User: What does the starting design look like against this target?

Target, transcription elongation factor GreAB from Rhodocyclales: MLPQITLTTFDYERLHALLDSPAARGVAVADVLAEELDRAELLEPSELPADVVSMNSRLRFVFDPEPEVYEYTLSWPRDAGLDDGPRLSVFTPIGAALLGLRVGDTIDWTVPSGKSVRLRVTELLWQPESNGEDLGR

Starting minibinder, 84 residues: SEEEEKEELREALRELIEKMREEYGSEVLEVFFEFILEEIEGFTIEQYKKAIEYYEEKIEELEENGESLQQVLGAIHNQPVFVQ

Folding the sequences together gives this model.
């Protein structure tokens, strides 16, 4: 059973609009995202816990048990090419997996060969909702 | 034919991705190489052409600048099909 993720009502509506748009055509993770949205806990932006990965959050994660740290901003697809630091589109396997997790959460990614990795969110460096920028404006 | 062109492009893209897998692979990255190798099987001709151009450029960048796991991961994931 996949864990429930947490989203703001703002991100939920924009993600649904994105999934209904032509940009979602041919995107492998689009169906997975749609399913996650259907099960998400929805909160007002002001109610979002400070440790939830939201759209445009900057975060760190590892692939357990490896110690190497990866750092990305979770981005809308059209913004993934911006040059203000490394970004991952929500339309990627890792981006889709990170959305709505909390610091300390893990998620397993398994391919048909039986190989798997465990992704763990270790730190949320910046969250729009906690900083009062971008979303309120 | 279109089917012949599509198969030629598929094989060319597969070879580029396999080259990255051989040169830069790790236990962690193996899962993502397997994922992308499955995903490309269903690409259109246009998607194949765009992906080939992308990976050729990224392989050159990795060869010139050295590689880190984060750089290789970004190269695998930010290909045009996933960021448009």
């Amino acid at each position: 059973m996949l864990p429930q993720i947490t989203l703001t009502t703002f991100d939920y509506e924009r993600l649904h609009a994105l999934l209904d748009s032509p940009a979602a055509r041919g995107v492998a993770v689009a169906d997975v995202l749609a399913e996650e949205l259907d099960r998400a806990e929805l909160l007002e932006p002001s109610e979002l816990p400070a440790d939830v990965v939201s759209m445009n959050s900057r975060l760190r994660f590892v692939f357990d048990p490896e110690p190497e740290v990866y750092e990305y901003t979770l981005s809308w697809p059209r913004d993934a090419g911006l040059d203000d630091g490394p970004r991952l589109s929500v339309f990627t396997p890792i981006g889709a997996a990170l959305l709505g997790l909390r610091v300390g959460d893990t998620i397993d990614w398994t391919v048909p060969s039986g190989k798997s990795v465990r992704l763990r969110v270790t730190e949320l460096l910046w969250q729009p909702e906690s900083n009062g920028e971008d979303l309120g404006r | 034919s279109e089917e012949e062109e599509k198969e030629e492009l598929r094989e060319a893209l597969r070879e580029l991705i396999e080259k990255m897998r051989e040169e830069y692979g790790s236990e962690v990255l193996e899962v993502f190489f397997e994922f992308i190798l499955e995903e490309i099987e269903g690409f259109t001709i246009e998607q194949y052409k765009k992906a080939i151009e992308y990976y050729e450029e990224k392989i050159e960048e990795l060869e010139e600048n050295g590689e880190s796991l984060q750089q290789v991961l970004g190269a695998i994931h930010n290909q045009p099909v996933f960021v448009q």

Reply: The binder's second helix lays Val28, Val31, Phe32 and Phe35 across a hydrophobic target surface that includes Phe63, Pro93, Ile94, Trp109 and Val117, while its Glu30 and Glu34 form salt bridges with target Lys115. Its fourth helix covers target Tyr70, and its tail reaches target Ser89. All structures and effects on binding here are model predictions, not laboratory measurements.

User: What does F35Q+E39Q do? Binder Phe35 rests on target Pro93 and Trp109, and Glu39 on target Ala28.

Reply: Predicted affinity is essentially unchanged, so the starting design remains the incumbent, the best so far. Gln35 only grazes the ring's former partners, Gln39 keeps Ala28, and binder Glu34 loses its salt bridge. The aromatic ring appears dispensable.

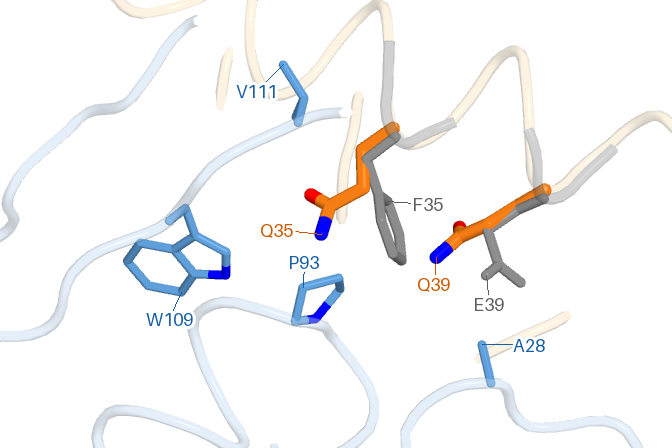
F35Q+E39Q near target Ala28, Pro93 and Trp109, with old side chains gray, new ones orange and target residues blue. Each close-up shows one of several predicted models, with close polar atoms joined by dashes; the description keeps to bonds found in a majority of the models.

User: And Q70I+G74L? Binder Gln70 lies against target Tyr70 and Tyr72 and hydrogen-bonds to the Glu71 and Tyr72 backbone; Gly74 skims Tyr72.

Reply: This design ranks lower and has no reliable pose. Isoleucine cannot make side-chain hydrogen bonds, and leucine may crowd the space glycine leaves, but their effects cannot be separated.

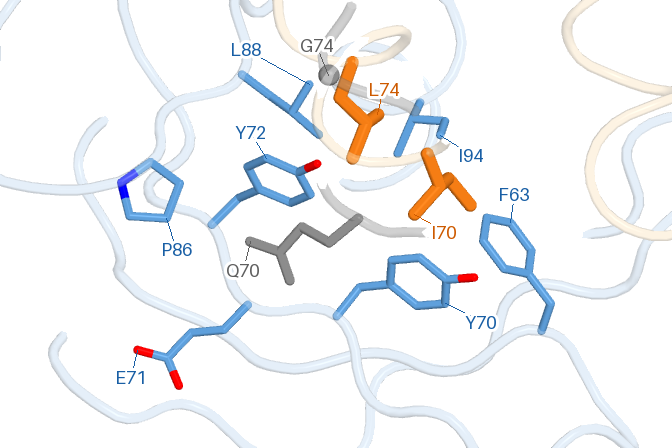
Q70I+G74L overlaid on the earlier pose, near target Tyr70, Glu71 and Tyr72.

User: What about E39A+F82R? Binder Glu39 touches target Ala28, while Phe82 sits on target Thr92 and makes a backbone hydrogen bond to Ser89.

Reply: The result is a large predicted loss, with the binder's placement uncertain. A flexible, charged arginine may be a poor stand-in for the ring, though shortening residue 39 could also matter.

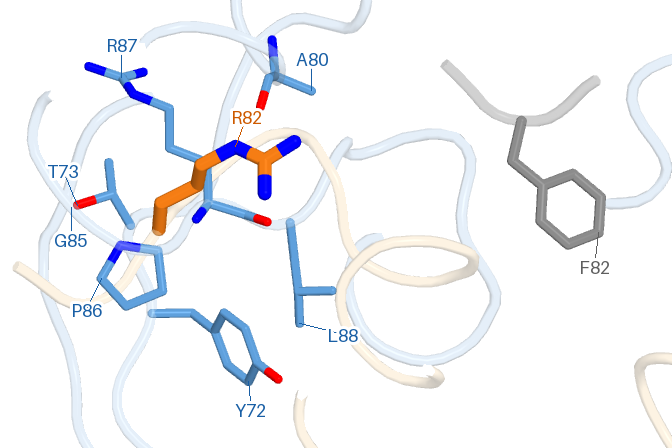
F82R overlaid on the earlier pose, near target Pro86, Arg87 and Leu88.

User: E38M+F82P changes that same phenylalanine, plus binder Glu38, which brushes target Pro112.

Reply: Predicted affinity is far lower, and no dependable pose emerges. Proline removes both the aromatic ring and the backbone NH, which could undo the tail's attachment at target Ser89.

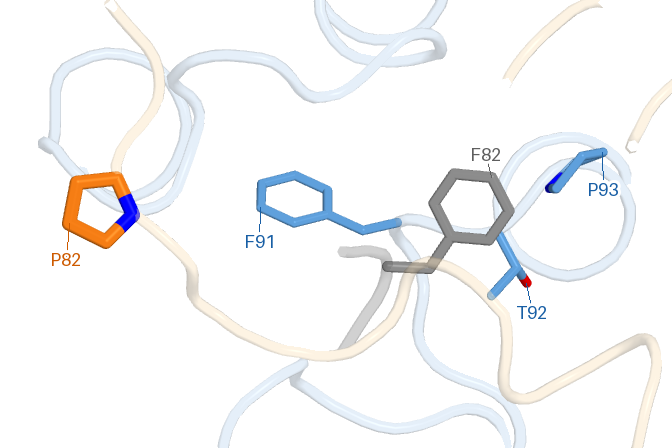
F82P overlaid on the earlier pose, near target Phe91, Thr92 and Pro93.

User: How does E34P+N78L fare? Binder Glu34 hydrogen-bonds to target Ser113 and pairs with Lys115; Asn78 lightly touches target residues 87 to 89.

Reply: It ranks far lower, with no trustworthy arrangement. Proline removes the carboxylate and probably distorts the second helix as well.

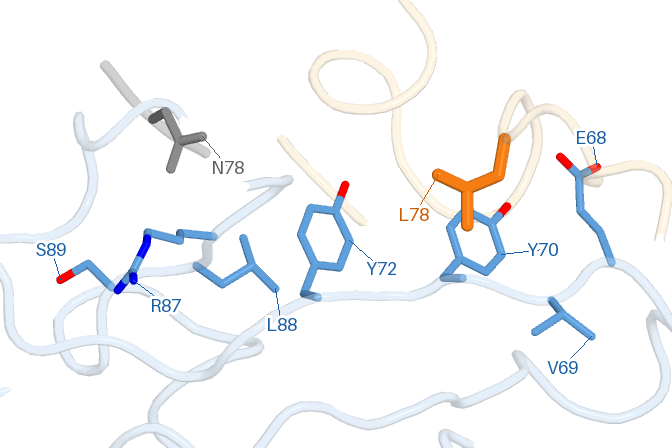
N78L overlaid on the earlier pose, near target Arg87, Leu88 and Ser89.

User: What about F35Y+E39D, at the binder positions facing target Pro93, Trp109 and Ala28?

Reply: The ranking hardly moves, and the incumbent stays. Tyr35 keeps the old contacts, adds target Ala28 and Val29, and hydrogen-bonds to the Val29 backbone; Asp39 bonds to the Ala28 backbone. These bonds may merely repay the cost of taking polar groups out of water.

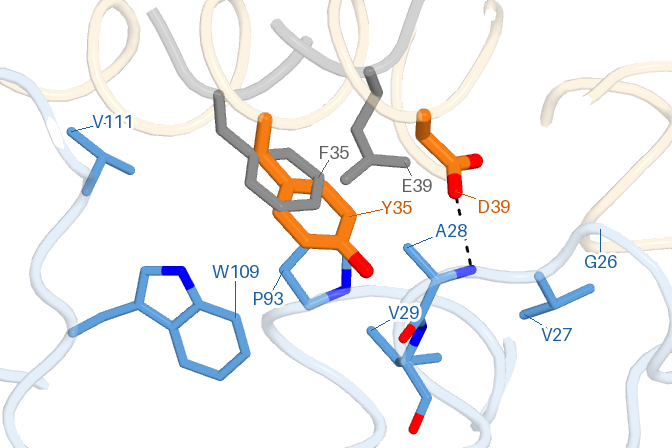
F35Y+E39D near target Ala28, Val29, Pro93 and Trp109.

User: And E67A+F82Y? Binder Glu67 has no consistent partner, and Phe82 meets target Ser89 and Thr92.

Reply: This brings a large predicted gain and becomes the incumbent. Tyr82 keeps the Ser89 bond and spreads across target Phe91, Thr92 and Pro93. Elsewhere, binder Gln47 gains a hydrogen bond to the target's Arg25 backbone, while binder Gln70 loses its backbone partners. Since Ala67 also lacks steady contacts, the tyrosine's broader packing is the likelier cause, though it is not tested alone.

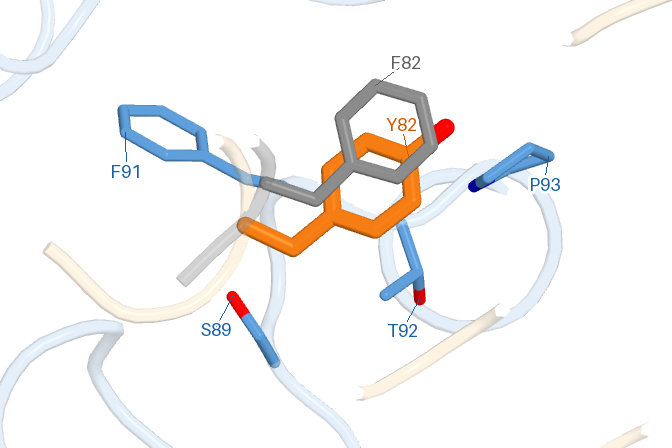
F82Y beside target Ser89, Phe91, Thr92 and Pro93.

User: Q47R+Y82M replaces that tyrosine and the glutamine bonded to target Arg25. What happens?

Reply: Predicted affinity drops sharply. Arg47 only grazes target Gly26, and Met82 finds no stable contact. Two attachment points disappear together, suggesting that a flexible hydrophobic chain cannot replace the ring.

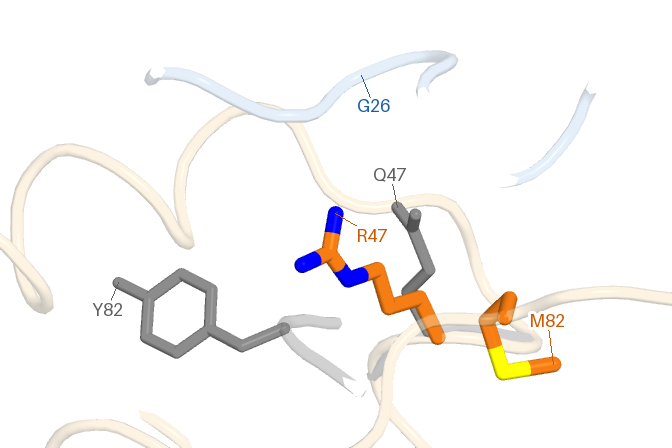
Q47R+Y82M near target Gly26, with the old binder overlaid on the new pose.

User: What of V28L+Q84F? Binder Val28 touches target Phe63, and Gln84 hydrogen-bonds to the target's Ala23 backbone.

Reply: The design ranks much lower. Leu28 still meets Phe63 and Phe84 rests on Ala23, but the hydrogen bond is gone, as is the salt bridge from binder Glu30. Losing these polar contacts may outweigh any added packing.

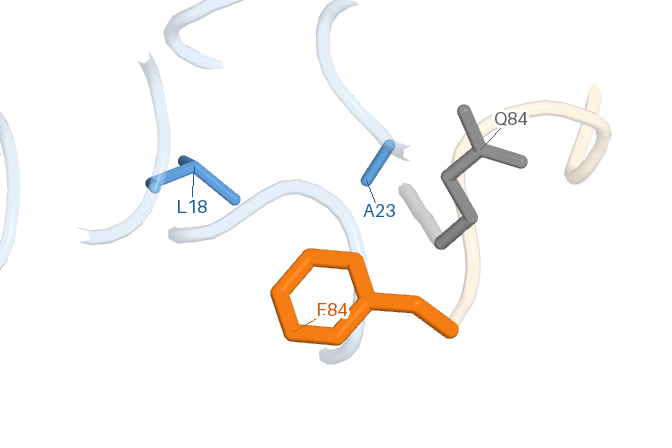
Q84F near target Leu18 and Ala23, with the old binder overlaid on the new pose.

User: And F35I+Q70S? Binder Phe35 now covers target Ala28, Val29, Pro93 and Trp109, and Gln70 touches target Tyr70.

Reply: Predicted affinity is higher, so both substitutions join the incumbent. Ile35 fits against target Pro93, Trp109 and Val111, and Ser70 keeps Tyr70. Binder Phe32 gains target Trp109, and binder Glu34 adds a bond to the Ser113 backbone. The smaller side chains may let the helices seat better, though neither earns sole credit.

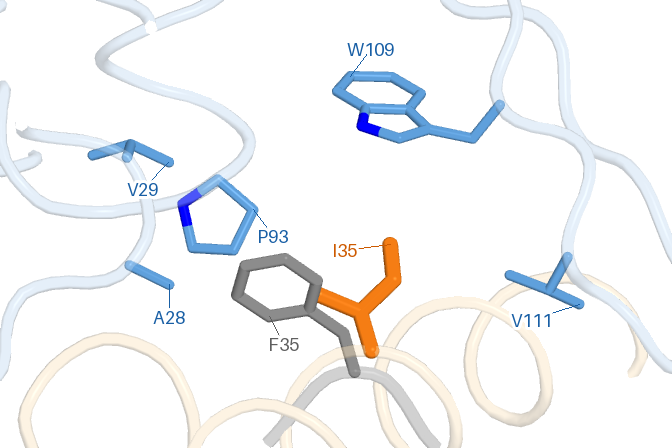
F35I among target Pro93, Trp109 and Val111.

User: What does E39M+Q84E do? Binder Glu39 touches target Ala28, and Gln84 now bonds to the backbone of target Ala23 and Arg25.

Reply: It gives a large predicted loss. Met39 adds target Pro93, but Glu84 merely brushes target Arg78, and binder Glu30 and Tyr82 lose their salt bridge and backbone bond respectively. Glutamate lacks glutamine's hydrogen-bond donor, which may loosen the tail.

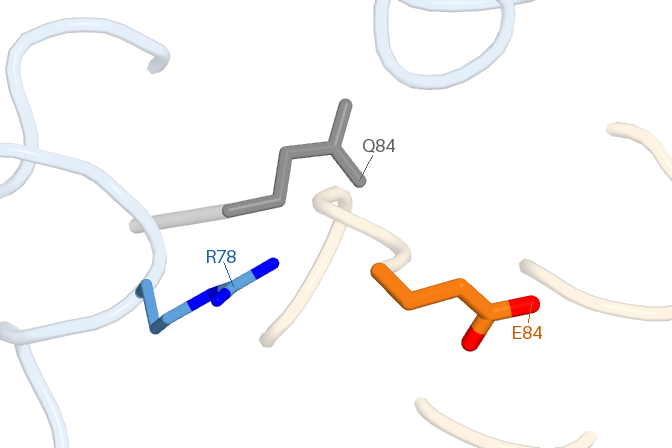
Q84E near target Arg78, with the old binder overlaid on the new pose.

User: How about E30R+E39L? These binder glutamates meet target Lys115 and Ala28 respectively.

Reply: The design ranks far below the incumbent, and its pose is unresolved. Arginine puts a positive charge where the lysine had a negative partner, so repulsion is plausible.

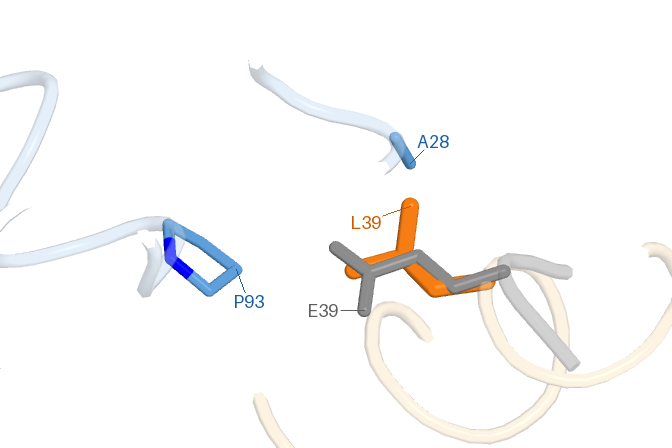
E39L near target Ala28 and Pro93.

User: And E34F+F43Q? Binder Glu34 lies on target Val111 and bonds to both the side chain and backbone of Ser113; Phe43 skims target Gly26.

Reply: Predicted affinity is much lower, without a credible pose. Phenylalanine cannot supply those hydrogen bonds, which may be the main cost.

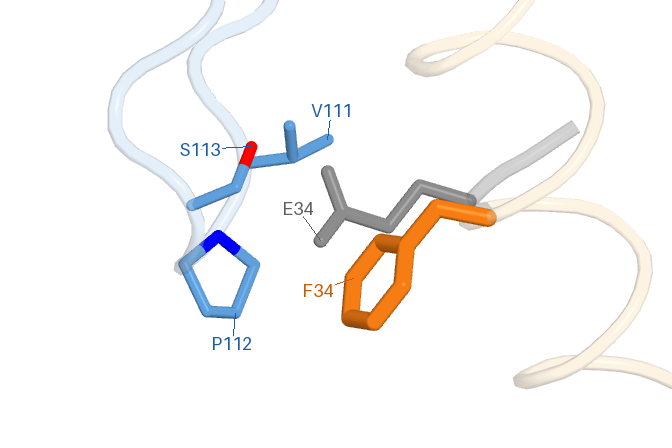
E34F overlaid on the earlier pose, near target Val111, Pro112 and Ser113.

User: E30K+L73D alters the binder's salt bridge to target Lys115 and a leucine nestled against target Phe63, Tyr70 and Ile94.

Reply: Here the predicted loss is large and the binder's position unclear. Either substitution could be responsible: one sets lysine against lysine, and the other puts a charge on a hydrophobic patch.

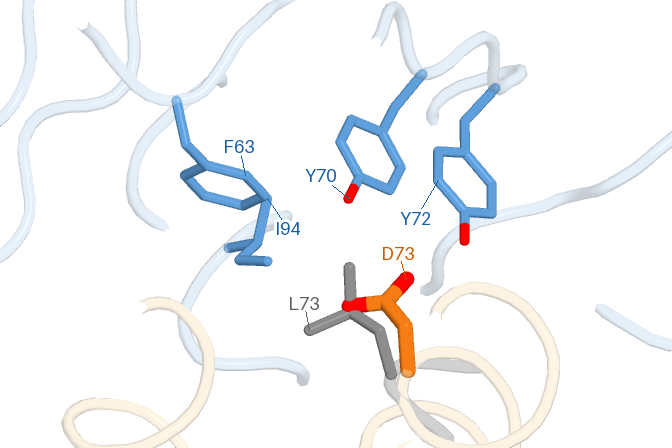
L73D overlaid on the earlier pose, near target Phe63, Tyr70 and Ile94.

User: What about E34K+V81G? Binder Glu34 holds target Ser113, and Val81 lightly touches target residues 25 to 27 and Phe91.

Reply: It ranks far lower and yields no convincing pose. Lysine cannot accept hydrogen bonds as the carboxylate does, and glycine may make the tail too flexible.

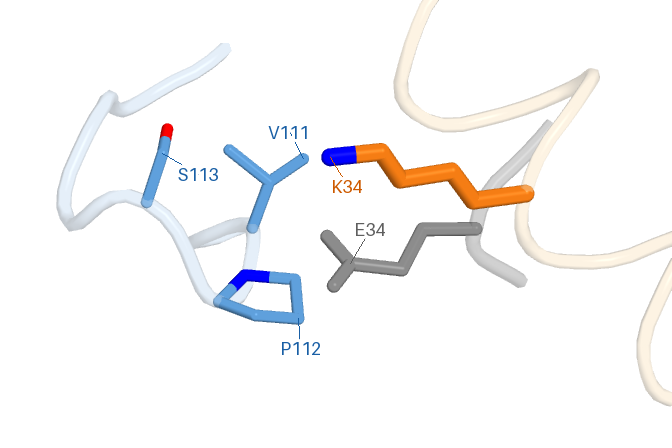
E34K near target Val111, Pro112 and Ser113.

User: And E34Y+E39R, replacing the binder glutamates at target Ser113 and Ala28?

Reply: Predicted affinity falls steeply, and the placement is unreliable. Tyrosine can hydrogen-bond, but its hydroxyl probably cannot reproduce the carboxylate's geometry. Arg39 may contribute too.

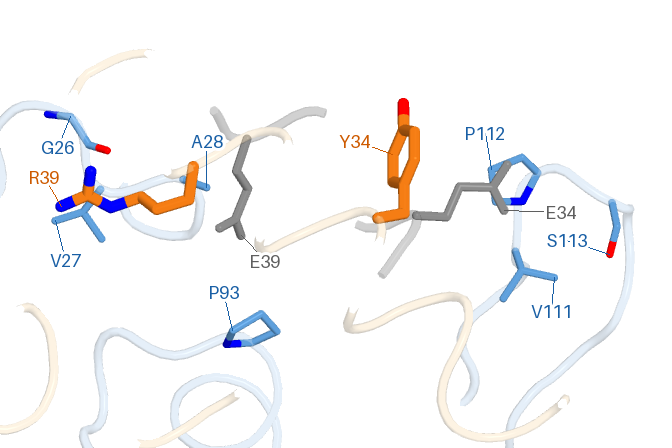
E34Y+E39R near target Ala28, Val111 and Ser113.

User: What does V28I+H77S do? Binder Val28 now touches target Phe63 and Val117, and His77 lies against target Leu88, Thr92 and Ile94.

Reply: This design ranks higher and takes over as the incumbent. Ile28 keeps both partners, Ser77 only skims Leu88 and Thr92, and binder Glu39 regains a bond to the target's Ala28 backbone. Isoleucine may fill the space better while keeping valine's branching, but the contacts do not clearly explain the gain.

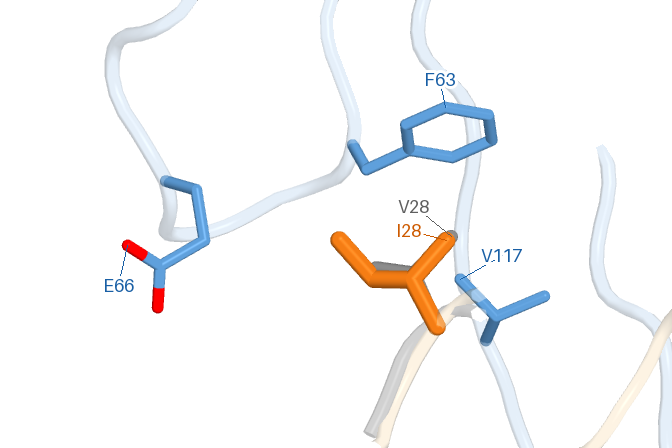
V28I beside target Phe63, Glu66 and Val117.

User: And I28M+V31F? Binder Ile28 meets target Phe63 and Val117, and Val31 sits among target Trp109, Lys115, Ser116 and Val117.

Reply: A large predicted loss follows. Met28 trades Val117 for target Glu66, Phe31 keeps only Trp109, and binder Glu27 replaces Glu30 as the partner of Lys115. The bulkier pair seems to shift the helix.

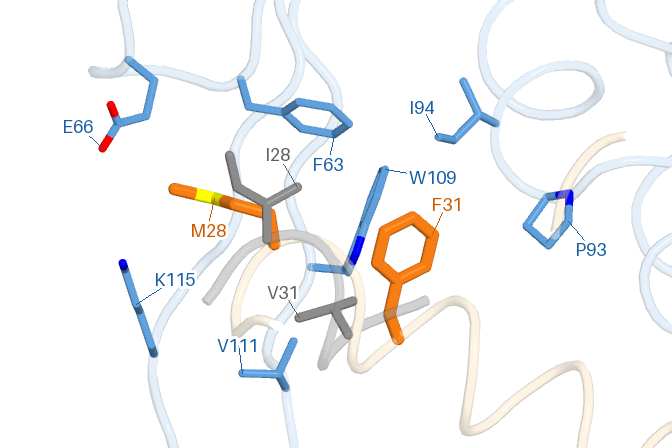
I28M+V31F near target Phe63, Glu66, Trp109 and Lys115.

User: What about E34A+Y82F? Binder Glu34 bonds to target Ser113, and Tyr82 spans target Ser89 and residues 91 to 93.

Reply: Predicted affinity is far lower, with no well-defined pose. Alanine removes the hydrogen-bonding group, and phenylalanine reverses part of an earlier gain. Both may contribute.

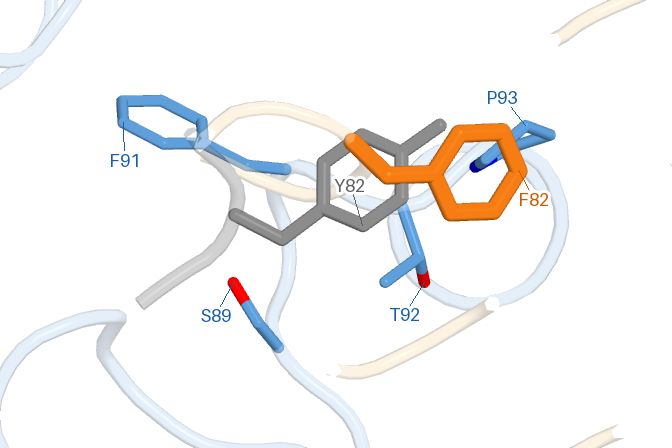
Y82F overlaid on the earlier pose, near target Ser89, Phe91, Thr92 and Pro93.

User: Which design is best overall, and what does this target want?

Reply: The best carries V28I+F35I+E67A+Q70S+H77S+F82Y. It ranks far higher than the start, and its interface is confidently predicted.

Final sequence: SEEEEKEELREALRELIEKMREEYGSEILEVFFEIILEEIEGFTIEQYKKAIEYYEEKIEELEENGASLSQVLGAISNQPVYVQ

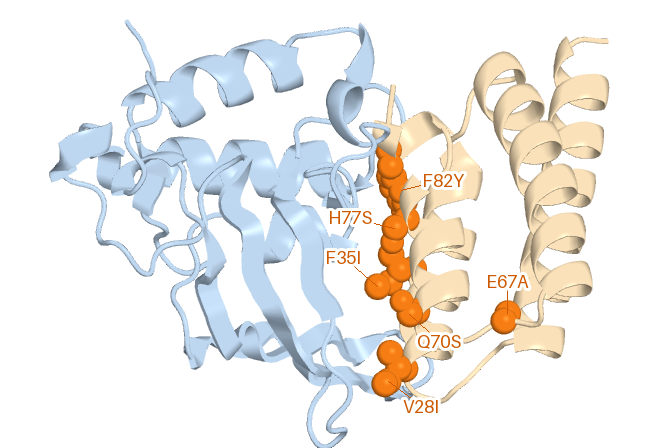
The final complex, with the target pale blue, the binder pale orange and side chains that differ from the start as orange spheres.

The predictions favor a closely fitted hydrophobic core. Binder Ile28, Val31, Phe32, Ile35 and Leu73 together cover target Phe63, Tyr70, Pro93, Ile94, Trp109 and Val117. Compact branched side chains suit binder positions 28 and 31, position 35 is more tolerant, and serine suffices at 70 and 77. The binder's tail does best with Tyr82 against target residues 91 to 93.

Around that core, the predictions favor binder Glu30 facing target Lys115, Glu34 bonding to target Ser113, and Gln47 and Gln84 bonding to the target's backbone. Binder position 39 tolerates glutamate, aspartate or glutamine. Because every design changes two positions, these individual preferences remain inferences. The predictions argue against positive charge at binder position 30, any tested replacement of Glu34, bulk at 31, charge at 73, and giving up the ring at 82.